Researcher: The target is the (S)-ureidoglycine aminohydrolase cupin domain-containing protein from Pseudomonadota.

Target sequence: MLPALLNQTAPELQPWGTPEDIGAETLEGPIAVAGLLVLGTPETAISAGYYSATRGRYRVVYPFHEHATVLEGRVTITATATGRSVTYGPGDSWVITRGEELIWSIETDIVRKFYFATTGDL

Starting minibinder sequence: SEREEILKKILAIMRIMKKLAEEIADARADLRRKFKKLRQFKENGNNDDDEYQRLIDEIIEAAQDLMRLRRQFMSYFQQFLALVREYQEAQ

This is the structural model for those sequences.
Amino acid sequence: MLPALLNQTAPELQPWGTPEDIGAETLEGPIAVAGLLVLGTPETAISAGYYSATRGRYRVVYPFHEHATVLEGRVTITATATGRSVTYGPGDSWVITRGEELIWSIETDIVRKFYFATTGDL
Amino acid sequence: SEREEILKKILAIMRIMKKLAEEIADARADLRRKFKKLRQFKENGNNDDDEYQRLIDEIIEAAQDLMRLRRQFMSYFQQFLALVREYQEAQ
């Protein structure tokens, strides 16, 4: 059992660099991203873990299907195909599918999520 | 000696990590080029759905490759740290 609680205590995340280091494109920065993989290996399609990003905006084309829950902070995610935007805060969740082109606008000094993802087919 | 064997392992992992770092740099540059293509496609006002999807598929594949490489690098880096500690303790 790997709990992810809405309390203030989180595991220490590893620096992952900038959005470009995780396959995204910074629009308004600088942005530092960090994470911790708690399920999966480099070779597995399935992964779960923690992710954080600092204030700014970036574009991403999702390389996997993802369910995630915000643990801290606030992010507005905009679908570029429709212009539709949703703002997510602690306890809010999304499902994003592989291939969605999105803009992340981090509205607080940091946003942190717990995610489950797969590069496999649904 | 024990220290010599640990050092051989450290050097082998460092060679692997160096190669992965080069592959990651190449993958990051490739992905940047693909995002540039997508931006230019959109700036030209194109509504060719097939070309858009092709560009998206290229980005998906490139991002998955980058993700795999970075996870491999981090896995070897953790082994490197453990071996360095082992070497220091092997007085």

Modeller: All structures and effects here are computed, with outcomes judged from the predicted interface rather than measured.

Researcher: What does F35S/R39P/A63M do to the starting binder?

Modeller: Predicted binding is greatly reduced, so the starting design stays. In the binder's first helix, F35 originally lies against target A24, E25 and R59, and R39 forms a salt bridge with target E25. In the second, A63 meets target P63. The variant has no reliable placement. Losing the ring and charge, putting proline in a helix, or crowding position 63 could each contribute.

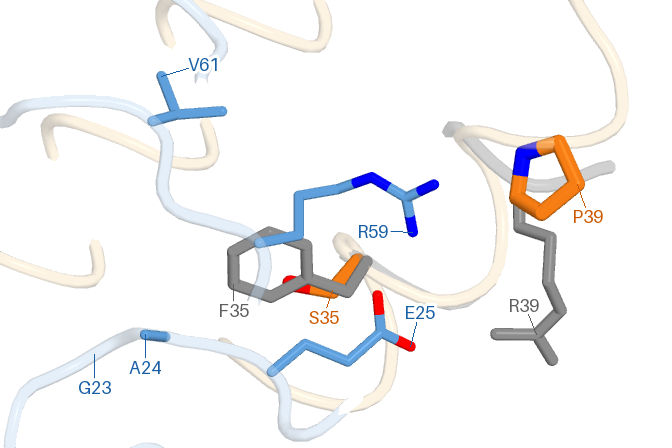
F35S and R39P are overlaid on the earlier pose near target A24, E25 and R59, with old side chains gray, new ones orange and target residues blue. Dashes in these pictures mark polar contacts in a single prediction; only those that persist from model to model count as bonds in the text.

Researcher: What about R68L, in the second helix?

Modeller: Predicted binding is improved. The arginine only grazes target P42, whereas leucine rests against it. A nonpolar side chain probably suits this loop proline's ring better. R68L is carried forward.

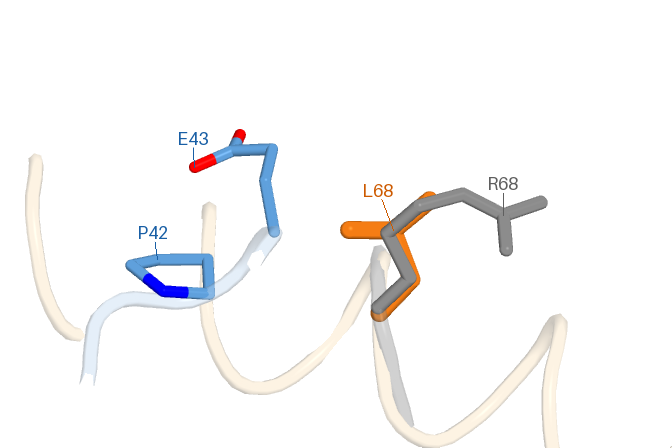
R68L is shown beside target P42 and E43.

Researcher: And I60V, in the same helix?

Modeller: It improves predicted binding and is kept. Isoleucine touches target R98 and G99, while the shorter valine retains only R98. Binder R70 gains a hydrogen bond to the target's W16 backbone but leaves target I22, and binder R28 leaves target E20. The binder may settle differently, though the contacts give no clear cause.

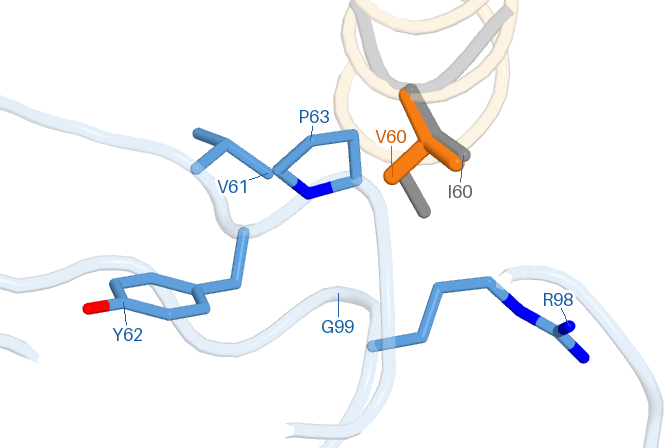
I60V is shown with target V61, Y62, P63, R98 and G99.

Researcher: How does F35I compare with the best design so far?

Modeller: Predicted binding is sharply reduced, and F35 stays. The ring's packing against target A24, E25 and R59 gives way to glancing contact with G23 and E25. Binder Y52 also loses its hydrogen bond to target E101, and binder R39 approaches the like-charged target R59. Isoleucine seems unable to cover this patch as a flat ring does.

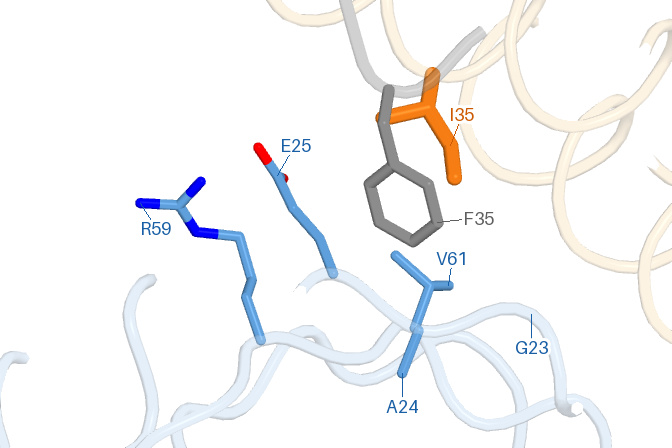
F35I is shown among target G23, A24, E25, R59 and V61.

Researcher: What happens with I59Y, in the second helix?

Modeller: There is a large reduction in predicted binding, so I59 stays. Isoleucine makes a hydrophobic contact with V61 on a target strand. With tyrosine the complex cannot be modelled confidently, perhaps because the larger, polar-tipped ring does not fit there.

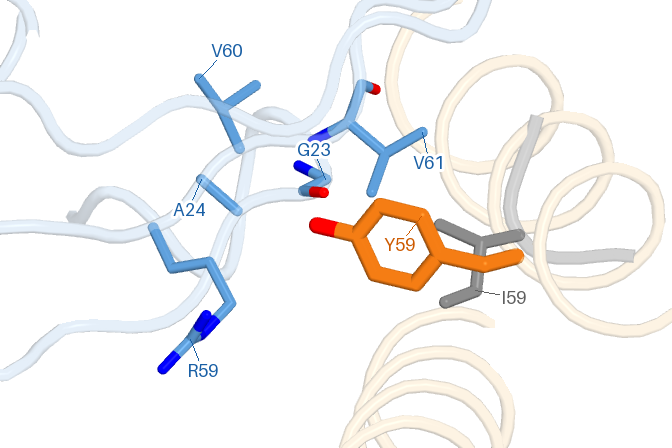
I59Y is overlaid on the earlier pose near target R59, V60 and V61.

Researcher: And R28E/F35L/R39S, all in the first helix?

Modeller: Predicted binding is greatly reduced, and none is kept. Binder R28 and R39 normally form salt bridges with target D21 and E25, flanking the binder's F35 ring. The variant's position is uncertain. It removes both positive charges and the ring, and could put an acid near target D21, but these effects cannot be separated.

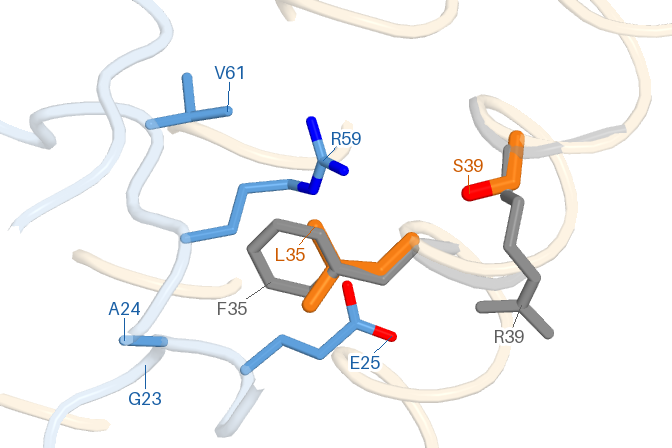
F35L and R39S are overlaid on the earlier pose near target A24, E25 and R59.

Researcher: What does L66I/R70Y/Q78Y do in the second helix?

Modeller: It reduces predicted binding and is dropped. Binder I66 sits more firmly against target D21 and G23, as does binder Y78 against target Q14. Binder Y70 touches target W16 and D21 but lacks arginine's hydrogen bonds to their backbones, and binder R71 loses its bond to target S47. The added packing may not repay those polar losses.

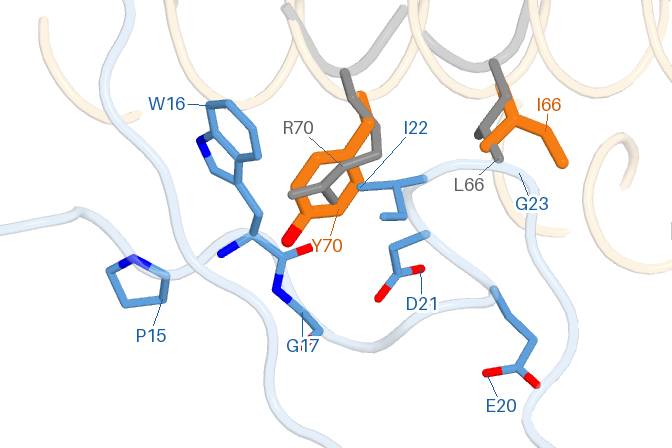
R70Y and L66I are shown with target W16, D21, G23 and their neighbours.

Researcher: How does K42Y/R71Y fare?

Modeller: Predicted binding is reduced, so neither is adopted. In the first helix, position 42 trades a salt bridge with target E101 for a hydrogen bond and packing, while shedding a like-charge approach to target R59. In the second, Y71 lies against target L37, T41 and P42 but lacks arginine's hydrogen bond to S47. Either substitution could be responsible.

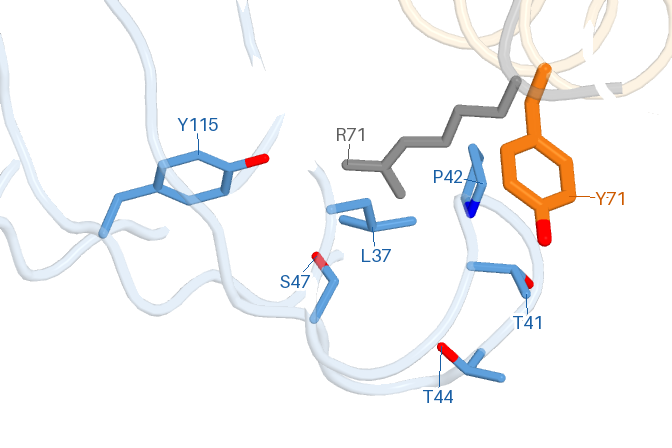
R71Y is shown near target L37, T41, P42 and S47.

Researcher: And L31K/Q78E?

Modeller: Predicted binding is strongly reduced, and both are discarded. Binder L31, in the first helix, covers target G23, while binder Q78 only brushes target Q14. No dependable arrangement emerges for the variant. Lysine may be costly to bury against glycine, and glutamate may suit this acidic target poorly.

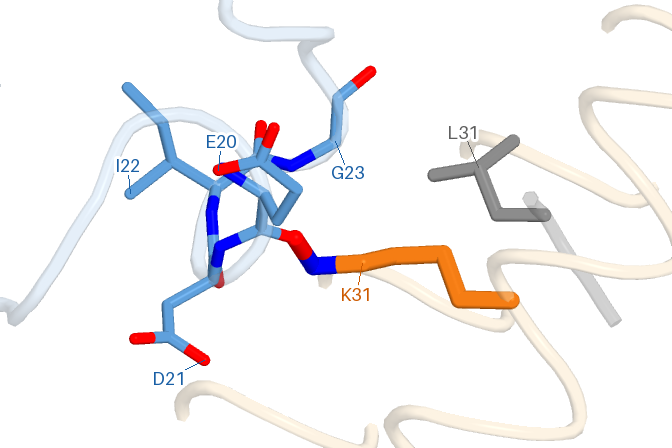
L31K is shown beside target E20, D21, I22 and G23.

Researcher: What comes of F35Y/Q72R?

Modeller: Predicted binding is improved, and both enter the best design so far. Binder Y35 keeps the ring's contacts, extends them to target G23 and V61, and hydrogen-bonds to both their backbones, presumably through its hydroxyl. In the second helix, R72 still touches target P42 and turns glutamine's hydrogen bond with target E43 into a salt bridge. This design alone cannot divide the credit.

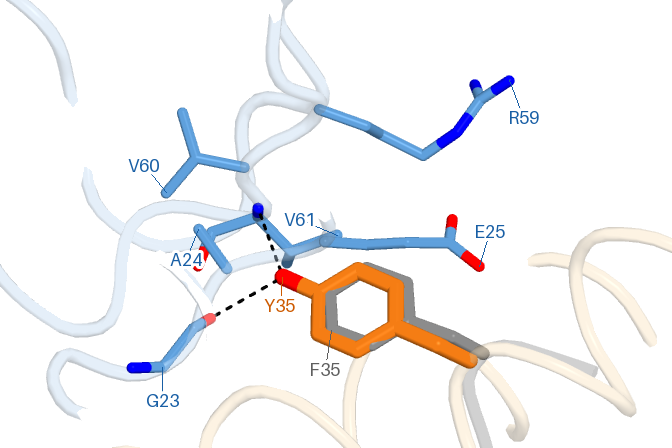
F35Y is shown among target G23, A24, E25, R59, V60 and V61.

Researcher: What if that is followed by R72M?

Modeller: Predicted binding is essentially unchanged, and R72 stays. Methionine keeps the contact with target P42 without the salt bridge to E43, and binder M74 leaves target Q14. The bridge thus looks dispensable, which hints that Y35 matters more in the preceding pair.

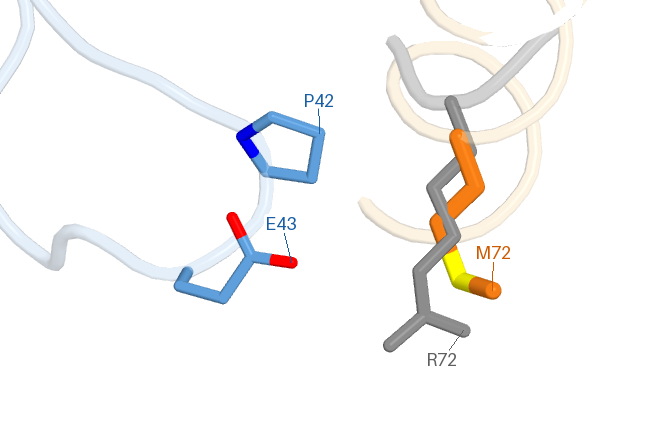
R72M is shown beside target P42 and E43.

Researcher: How about R28S/A63M/R70T?

Modeller: Predicted binding is greatly reduced, so none is retained. Binder R28 and R70 normally both hold target D21, through its charge and its backbone respectively, while the binder's small A63 fits against target P63. The variant cannot be placed reliably. Serine and threonine probably lack the reach, and methionine may be too bulky, though A63M is not isolated.

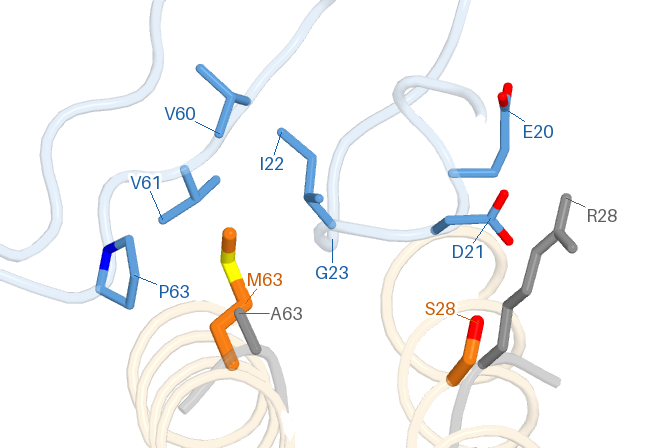
A63M and R28S are shown with target E20, D21, V61, P63 and their neighbours.

Researcher: What is the effect of I13A/R32K/L66V?

Modeller: This design improves predicted binding, and all three substitutions are carried forward. First-helix positions 13 and 32 have no persistent target contact before or after, and valine at 66 touches target D21 as leucine does. Binder A63 gains contact with target G23 and binder M74 with target W16, while binder R70 loses its bond to the W16 backbone. These shifts leave the cause unclear.

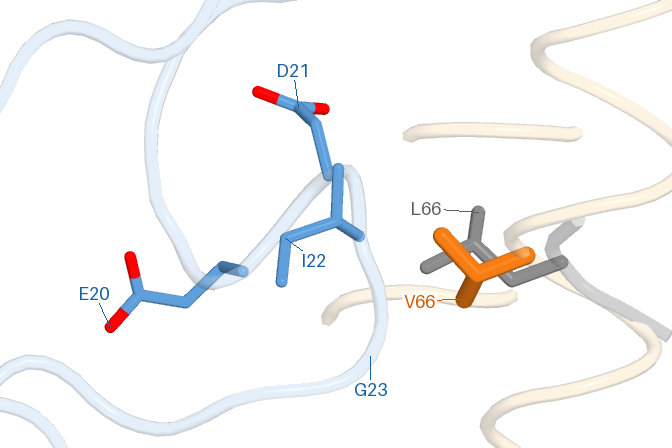
L66V is shown beside target E20, D21, I22 and G23.

Researcher: And R70K/F77W/F80L, in the second helix?

Modeller: Predicted binding is about the same, so the best design so far stands. Lysine keeps arginine's packing against target W16 and D21, moves the backbone hydrogen bond from D21 to W16, and forms a salt bridge with D21. Another long, positive side chain apparently serves here. Binder positions 77 and 80 make no lasting target contact either way.

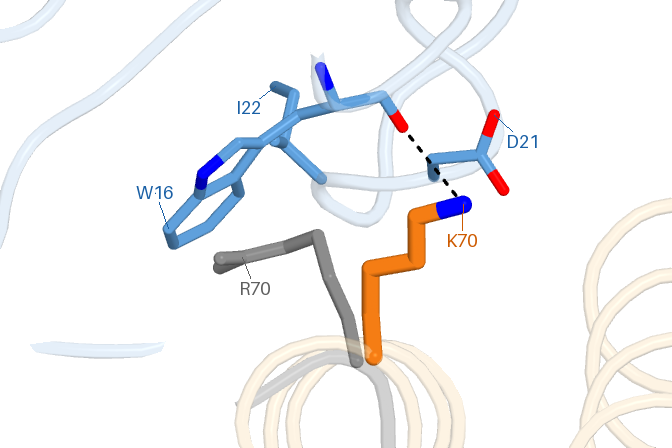
R70K is shown with target W16, D21 and I22.

Researcher: What happens with Y35R/K42Y?

Modeller: Predicted binding is heavily reduced, and neither substitution is kept. Binder Y35 ordinarily links the backbones of target G23 and V61, and binder K42 pairs with target E101. The variant has no well-defined position. Arginine lacks the ring and may be repelled by target R59, and losing the lysine's salt bridge could add to the cost.

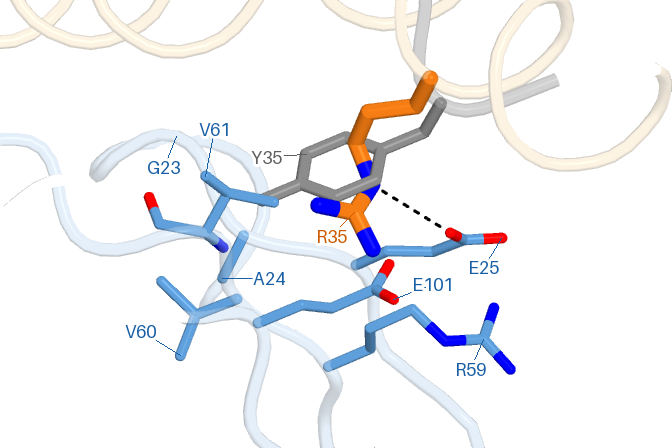
Y35R is shown with target G23, E25, R59, V61, E101 and their neighbours.

Researcher: What does D57E do?

Modeller: It leaves predicted binding effectively unchanged and is not kept. Neither acid at this second-helix position steadily touches the target, and the charge is conserved.

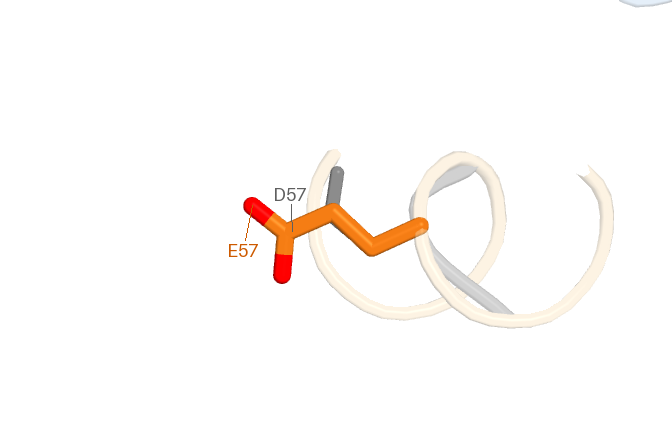
D57E is shown with no target residue close enough to draw.

Researcher: And F77W by itself?

Modeller: Predicted binding shows no real change, so F77 stays. Neither ring engages the target consistently. Binder Q78 gains contact with target Q14, without evident benefit.

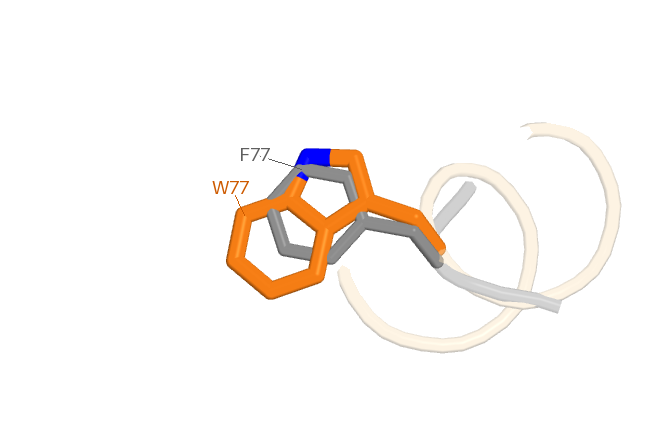
F77W is shown with no target residue near enough to include.

Researcher: What about L31M?

Modeller: Predicted binding is about the same, and L31 stays. Methionine covers target G23 as leucine does and also reaches target E20, which binder K32 now touches too. Either nonpolar side chain seems sufficient.

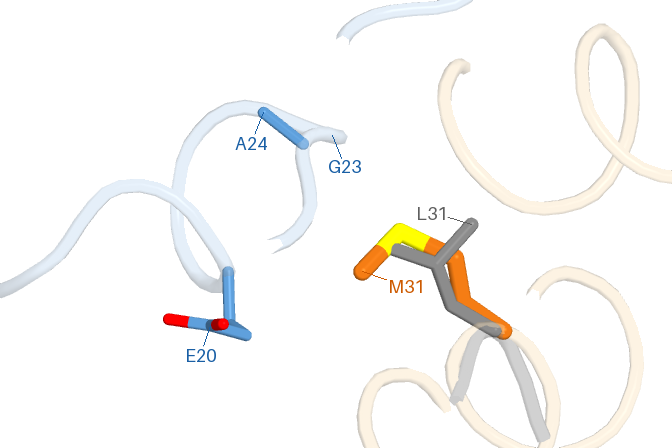
L31M is shown beside target E20, G23 and A24.

Researcher: How does R70E fare?

Modeller: It greatly reduces predicted binding, so R70 stays. Arginine lies against target W16 and D21 and hydrogen-bonds to the D21 backbone. With glutamate, no trustworthy complex emerges. The charged acid cannot donate that bond and is probably repelled by target D21.

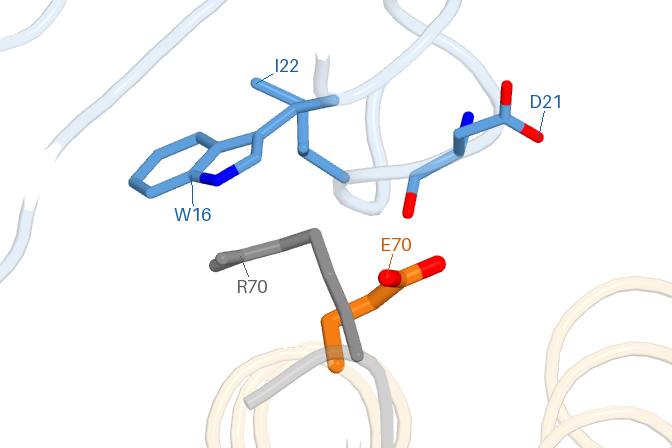
R70E is shown with target W16, D21 and I22.

Researcher: Which design is best overall?

Modeller: It carries I13A/R32K/F35Y/I60V/L66V/R68L/Q72R. Its predicted binding is greatly improved over the start, and its interface is modelled with confidence.

Final sequence: SEREEILKKILAAMRIMKKLAEEIADARADLKRKYKKLRQFKENGNNDDDEYQRLIDEIVEAAQDVMLLRRRFMSYFQQFLALVREYQEAQ

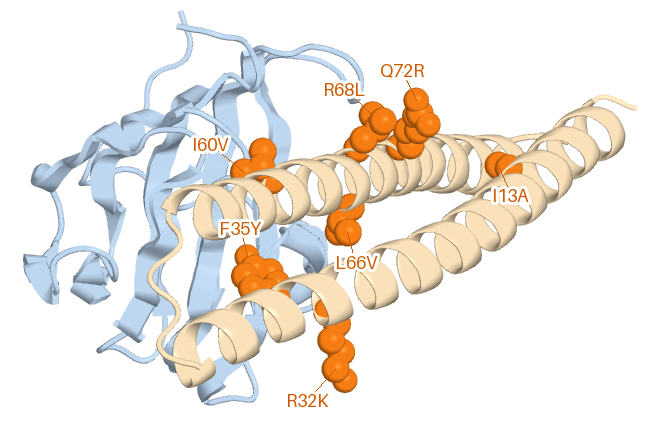
The final complex is shown with the target pale blue, the binder pale orange and side chains that differ from the start as orange spheres.

Researcher: What does this target want from a binder?

Modeller: The predictions favor an aromatic ring at binder position 35, particularly tyrosine, which reaches the backbones of target G23 and V61. They also favor a long, positive side chain at 70, beside target D21. Binder R28, R39 and K42 pair with target D21, E25 and E101, and binder R71 bonds to target S47, though their individual value is not isolated.

Nonpolar side chains of suitable size fill out the binder's interface: leucine or methionine at 31, isoleucine at 59, valine at 60, probably alanine at 63, and leucine at 68 against target P42. Position 72 accepts arginine or methionine.

The predictions argue against isoleucine at 35, tyrosine at 59 and glutamate at 70. Combined substitutions also suggest avoiding bulk at 63, charge at 31, proline within a helix and loss of the first helix's salt bridges.